# Designing a nanobody against AriR

This site on AriR, a two-component-system connector protein from Enterobacterales, posed a mixed chemical problem. Its largely helical surface set hydrophobic side chains among acids, lysines and amides, so a binder had to cover nonpolar patches without stranding the polar groups beside them. All structures and binding effects described here were computed, not observed.

Target sequence: MDSGEDDNEKILELIGSIARKLLSQKGIARKDDLINALEFLSKSTADPRVRENSIRAIQMLSDRIH

Starting nanobody: QVQLQESGGGLVQAGGSLRLSCAASRSISSFSTLNWYRQPPGMQRELVATILSTGFTMYADSVKGRFTISRDRARNTVYLQMNSLKPEDTGVYYCNARLRRRGSTEATDYWGQGTQVTVSS

Co-folded model of the target and the binder:
Amino acid sequence: MDSGEDDNEKILELIGSIARKLLSQKGIARKDDLINALEFLSKSTADPRVRENSIRAIQMLSDRIH
Amino acid sequence: QVQLQESGGGLVQAGGSLRLSCAASRSISSFSTLNWYRQPPGMQRELVATILSTGFTMYADSVKGRFTISRDRARNTVYLQMNSLKPEDTGVYYCNARLRRRGSTEATDYWGQGTQVTVSS
């Protein structure tokens, strides 16, 4: 069920790393900015794991909860 | 409705530089992202650079350190400075503007017609 906790940690780390870069350079890291950056990663990377994690991160940010 | 027009392509020797321009028919501040794609001969179109509405930039690994995306909001123009060009950079380069409405997962893409870049060895 929640057996993907290591995957979730990697996804949250990816979101956090992008948020830190946005905050350090522009002072604001809105949800839409994170989604746009993650979309770039998903479309530009040759690494299937980065692509999958980026897509999952977008889904996590887009979900409003159960 | 939204028109994008690329220019600045051409034939250049390896190691050379080119600057591509993309003029938009409406304010570039209205878009979520501005992007450059390229399509090498016989290959799929690939995303190479983006500039977010905040000015934050990202690049594909294959061009990082050599290409720079920038914008001029007063001229409604986005640029791609391409340095240290290689034959592998040959292709048709497309300007793309992406609009995502707030709170939506859907986005609209607007495309230019493309400009040819040929890098000879």

Numbering runs sequentially along each chain, not by an antibody scheme. The binder began with CDR1 at the target's N36, CDR2 spread from K21 to L41, CDR3 at N36 and E39, and framework residue L47 against the target's F40 and K43. Every change below was made in the binder.

## Round 1: Y59F+L99R

In the Y59F+L99R variant, the binder's predicted hold on the target was stronger. CDR2 position 59 only grazed the target's F40, with or without its hydroxyl, and CDR3 position 99 made no lasting contact as leucine or arginine. The contacts did not explain the gain, and neither change could be credited alone. Both were carried forward.

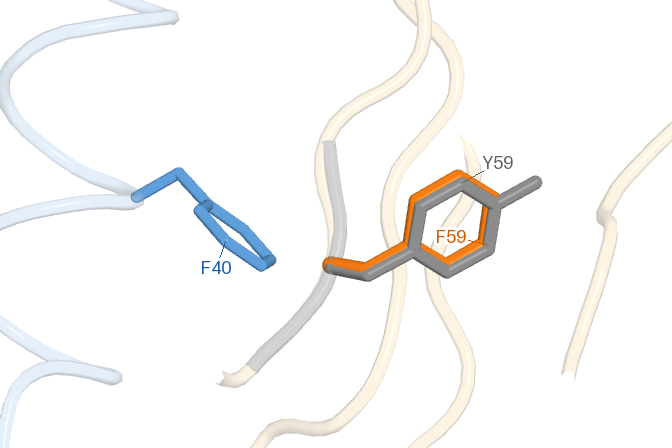
Y59F near the target's F40, with the old side chain gray, the new one orange and target residues blue. Dashes in these pictures mark polar contacts in a single prediction; a bond that most other predictions lack is treated as absent in the text.

## Round 2: T54F+F59Y

The T54F+F59Y variant was expected to bind far more weakly than the best design so far. In CDR2, T54 had rested against the target's K26; phenylalanine also reached D33, while the restored Y59 still skimmed F40. A nonpolar ring may have shielded the aspartate from water without offering a hydrogen bond, though the reversal at 59 could also have contributed.

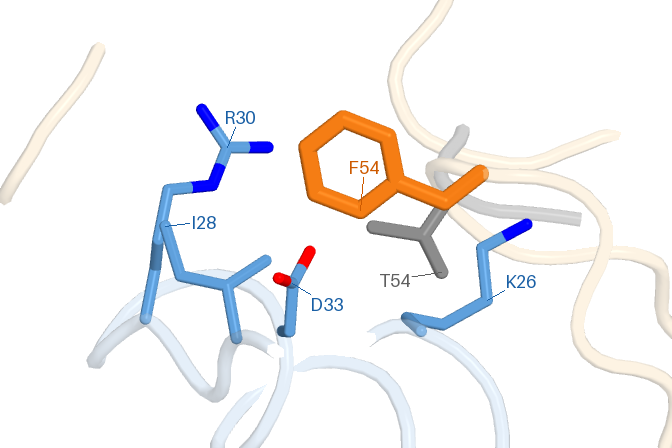
T54F with the target's K26, I28, R30 and D33.

## Round 3: L52I

Predicted affinity after L52I was reduced. Both isomers sat against the target's D33 and N36, so the contacts offered no explanation. Branching closer to the backbone may have fitted this CDR2 position less comfortably.

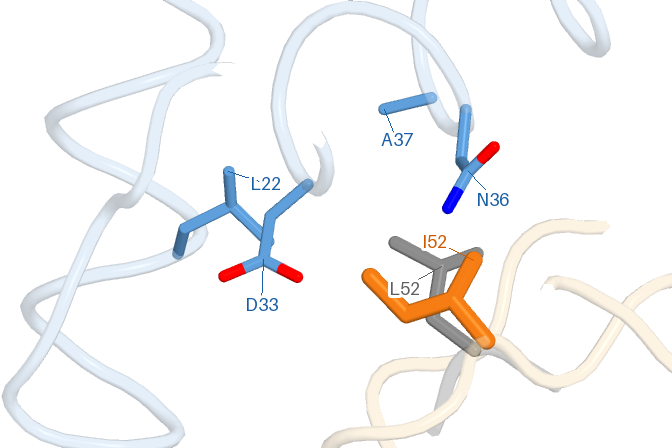
L52I with the target's L22, D33, N36 and A37.

## Round 4: G55D+M58W

G55D+M58W led to a large predicted affinity loss. In CDR2, G55 had brushed the target's K26 and M58 had lain over A37 and F40; the variant could not be placed reliably. Either losing glycine's backbone freedom or replacing flexible methionine with a rigid indole could have been responsible.

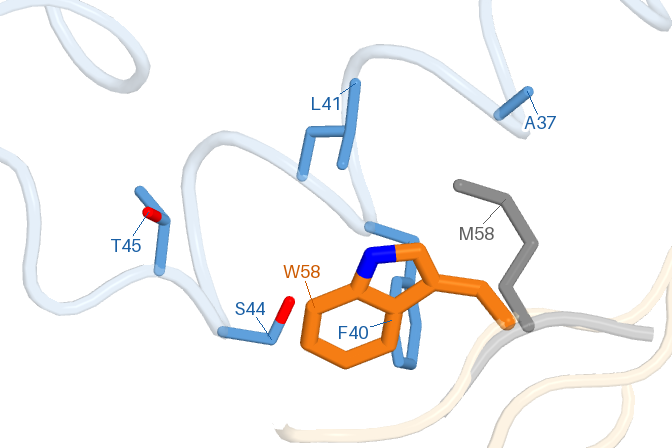
M58W, laid onto the earlier design's pose, with the target's A37, F40, L41, S44 and T45.

## Round 5: T33V

In the T33V variant, the modelled hold on the target was much weaker. T33 in CDR1 had nestled against the target's N36, and valine left the binding arrangement uncertain. The two side chains are nearly the same shape, which suggested that the hydroxyl mattered, although no hydrogen bond from it to the target was identified.

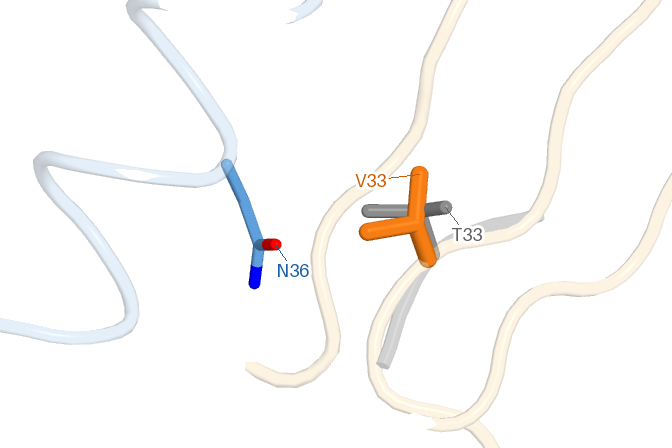
T33V beside the target's N36.

## Round 6: M58W+R100L

The M58W+R100L variant was expected to bind much more weakly than the best design so far, and had no dependable pose. R100 in CDR3 had leaned on the target's I35, hydrogen-bonded to N36 and formed a salt bridge with E39. Leucine could supply neither polar interaction, but tryptophan at the A37 and F40 patch was again a suspect.

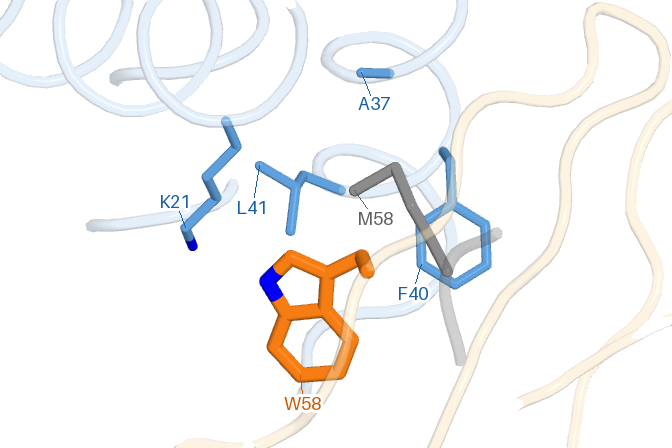
M58W with the target's K21, A37, F40 and L41.

## Round 7: T33I+F56Y

Predicted affinity after T33I+F56Y fell sharply, and no convincing complex emerged. Isoleucine, like valine earlier, removed the hydroxyl beside the target's N36, which may have been enough. Tyrosine added a hydroxyl where F56 in CDR2 had met the target's K21, L22 and Q25, but its separate effect remained unknown.

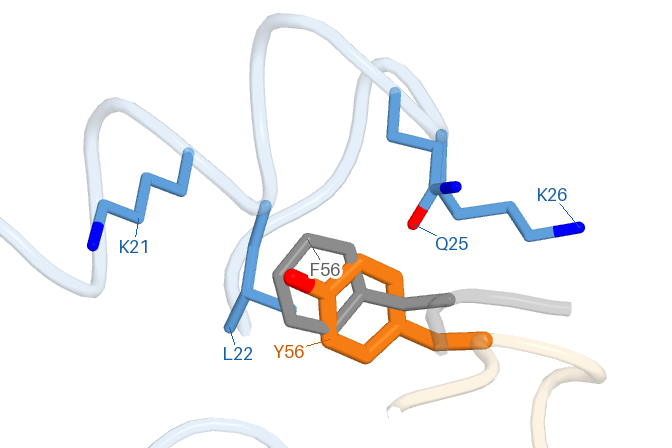
F56Y with the target's K21, L22, Q25 and K26.

## Round 8: F56L

F56L brought a predicted affinity loss. Leucine kept the contacts with the target's K21, L22 and Q25, and the binder's T54 gained one with D33. The smaller side chain probably covered L22 and the neighbouring methylene groups less fully than a flat ring had.

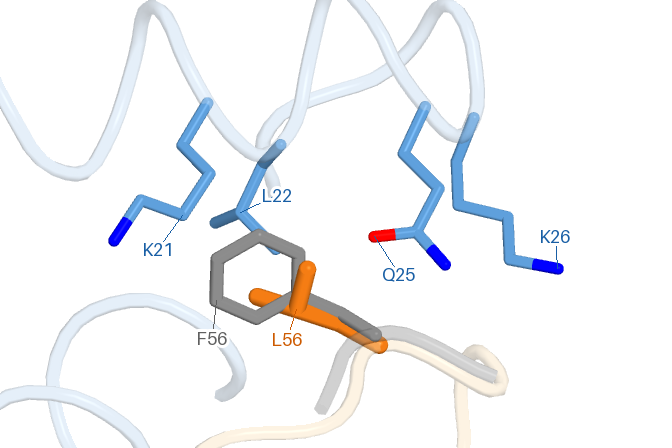
F56L with the target's K21, L22, Q25 and K26.

## Round 9: S53R+R100M

In the S53R+R100M variant, the computed hold on the target was far weaker. S53 in CDR2 had scarcely reached the target's D33; arginine formed a salt bridge there but pressed against the positively charged R30. Meanwhile, M100 lost the N36 hydrogen bond and E39 salt bridge, retaining only glancing contact with I35 and N36. Repulsion and lost polar anchoring were both plausible causes.

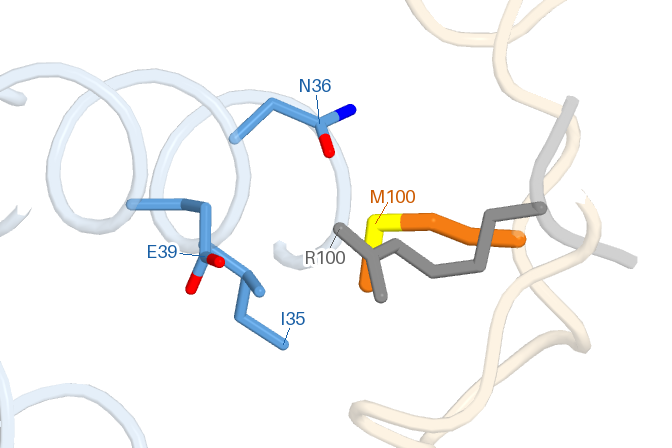
R100M with the target's I35, N36 and E39.

## Round 10: L52I+T54N

The L52I+T54N variant was expected to bind more strongly than the best design so far. I52 retained the contacts with the target's D33 and N36, while N54 traded threonine's K26 contact for packing and a hydrogen bond with D33. Since L52I alone had been unfavorable, the gain pointed to asparagine, whose amide suits a carboxylate. Whether it needed I52 was untested, and both changes were kept.

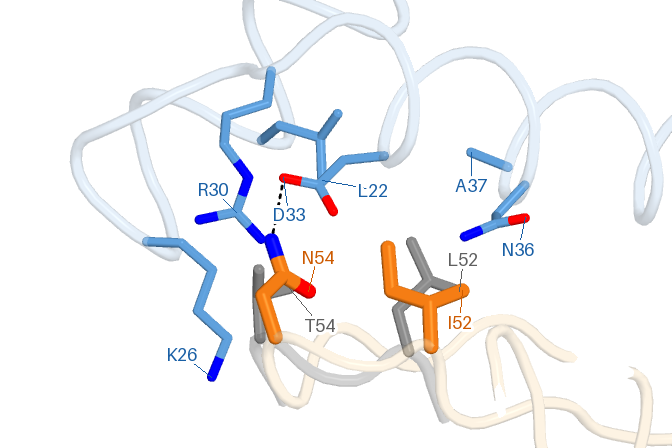
L52I+T54N with the target's L22, K26, R30, D33, N36 and A37.

## Round 11: F56W

Predicted affinity after F56W was greatly reduced. Tryptophan kept the target's K21, L22 and Q25, lost K26, reached I18 and A37, and hydrogen-bonded to Q25. That wider reach did not help. Taken with the leucine result, this suggested a site closely matched to phenylalanine's size and shape.

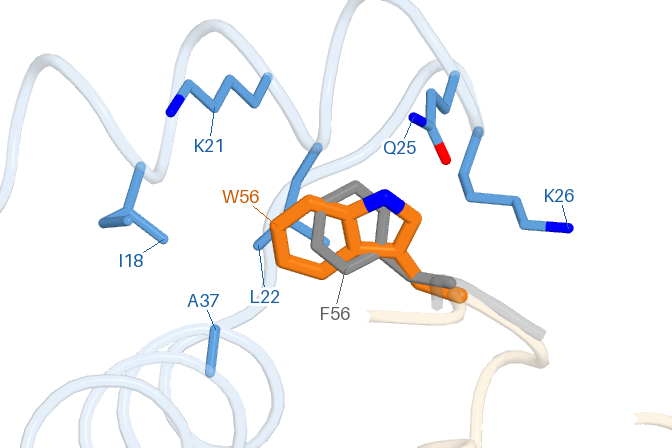
F56W with the target's I18, K21, L22, Q25, K26 and A37.

## Round 12: G103Y

G103Y gave a predicted affinity gain. This CDR3 glycine had offered only a backbone hydrogen bond to the target's D32. Tyrosine preserved it, lay against K31 and D32, and added a backbone-to-backbone hydrogen bond with D63. The ring probably extended the interface without displacing what was already there. Y103 was carried forward.

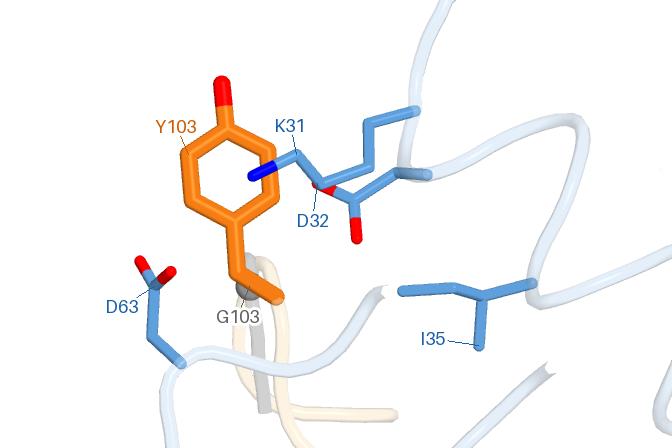
G103Y with the target's K31, D32, I35 and D63.

## Round 13: S32I

In the S32I variant, the predicted hold on the target was much weaker, with no well-defined pose. The backbone of S32 in CDR1 had hydrogen-bonded to the target's N36. Isoleucine has the same backbone groups, so its branched bulk may have crowded the site or reshaped the loop.

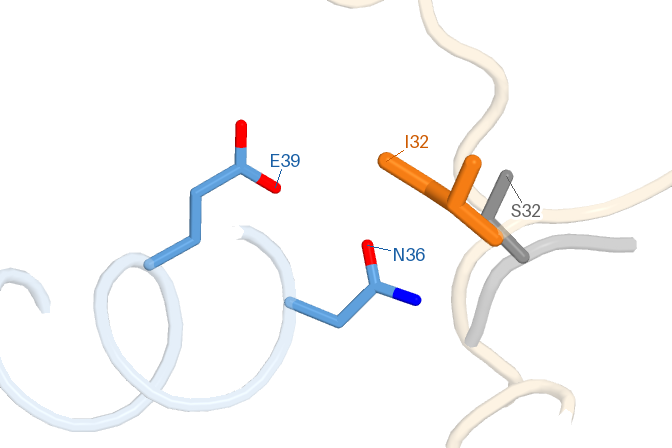
S32I with the target's N36 and E39.

## Round 14: S30R+R102S

The S30R+R102S variant was expected to bind about as well as the best design so far. CDR1 position 30 had no persistent target contact either way. In CDR3, serine replaced R102's faint contact with the target's D32 by a hydrogen bond. The pair brought no clear benefit and was not kept.

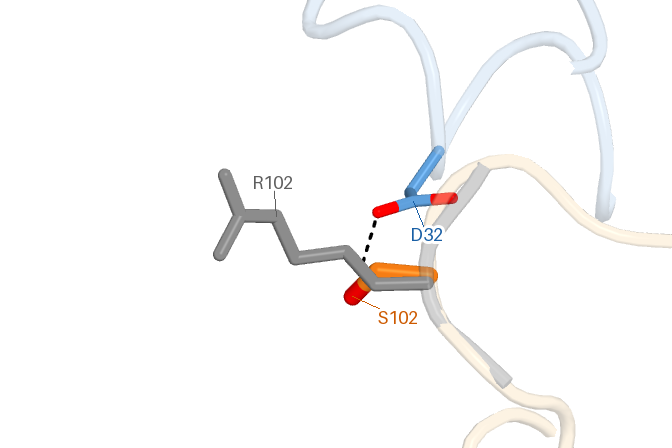
R102S beside the target's D32.

## Round 15: R100K

Predicted affinity after R100K was reduced. By now R100 also formed a salt bridge with the target's D32 and hydrogen-bonded to its backbone. Lysine kept the N36 and E39 interactions but lost D32 and I35. The binder's S32 also lost its bond to N36, and Y103 lost its K31 contact and D32 hydrogen bond. Charge alone seemed insufficient: arginine's broad guanidinium group probably helped organize the surrounding interface.

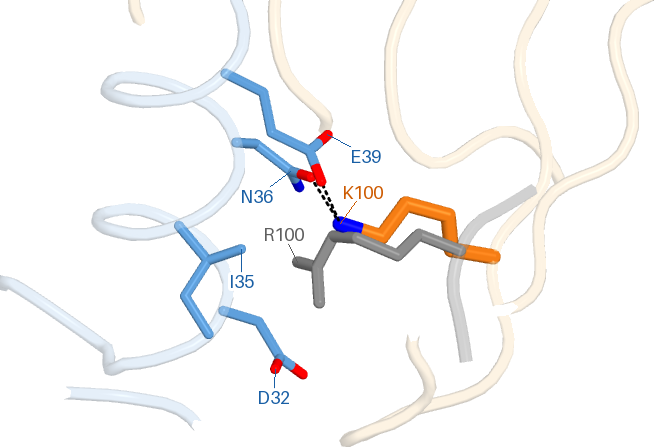
R100K with the target's D32, I35, N36 and E39.

## Round 16: S32R+R98F

S32R+R98F produced a large predicted affinity loss and no trustworthy pose. R98 in CDR3 had formed a salt bridge with the target's E39, despite lying near the like-charged K43. Phenylalanine could not pair with that acid, while arginine at 32 again put bulk near N36. Their effects could not be separated.

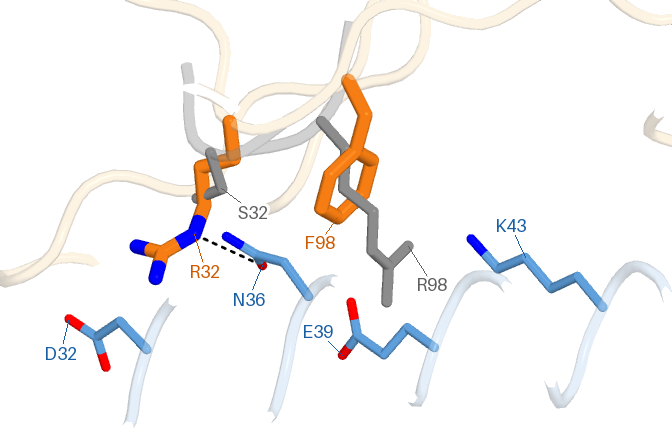
S32R+R98F with the target's D32, N36, E39 and K43.

## The final design

The best design overall came from round 12 and carried L52I+T54N+Y59F+L99R+G103Y. It had a confidently modelled interface and was predicted to bind far better than the starting nanobody.

Final sequence: QVQLQESGGGLVQAGGSLRLSCAASRSISSFSTLNWYRQPPGMQRELVATIISNGFTMFADSVKGRFTISRDRARNTVYLQMNSLKPEDTGVYYCNARRRRRYSTEATDYWGQGTQVTVSS

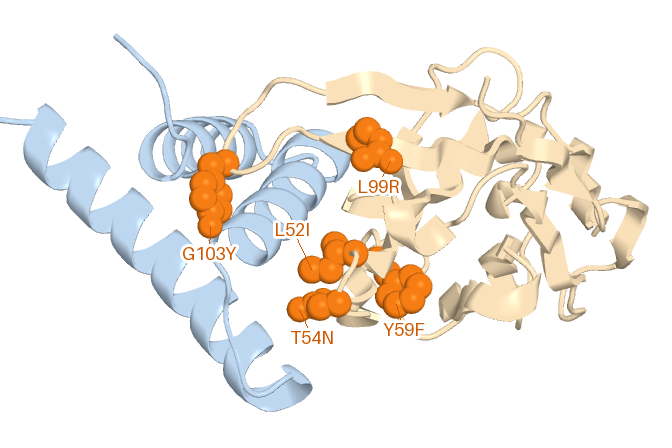
The final complex, with the target pale blue, the binder pale orange and side chains that differ from the start as orange spheres.

## What this target wants

The predictions favored a polar core around the target's D32, N36 and E39. The binder's R100 spanned these residues, and even lysine was a poorer substitute. R98 also paired with E39, while small, hydroxyl-bearing S32 and T33 sat at N36. Beside that core, the models favored an amide at binder position 54 for the target's D33, and tyrosine at 103 against K31 and D32.

For nonpolar coverage, they favored phenylalanine at 56 over the target's K21, L22 and Q25. The binder's L47, T50 and M58 covered F40, though none was changed alone. F59 and R99 came along together without a clear interface role.

The predictions argued against nonpolar replacements at binder position 33, bulk at 32, anything but arginine at 100, and shrinking or enlarging the ring at 56. Tryptophan at 58, phenylalanine at 54 and arginine near the target's R30 also deserved caution, although each appeared only alongside another change.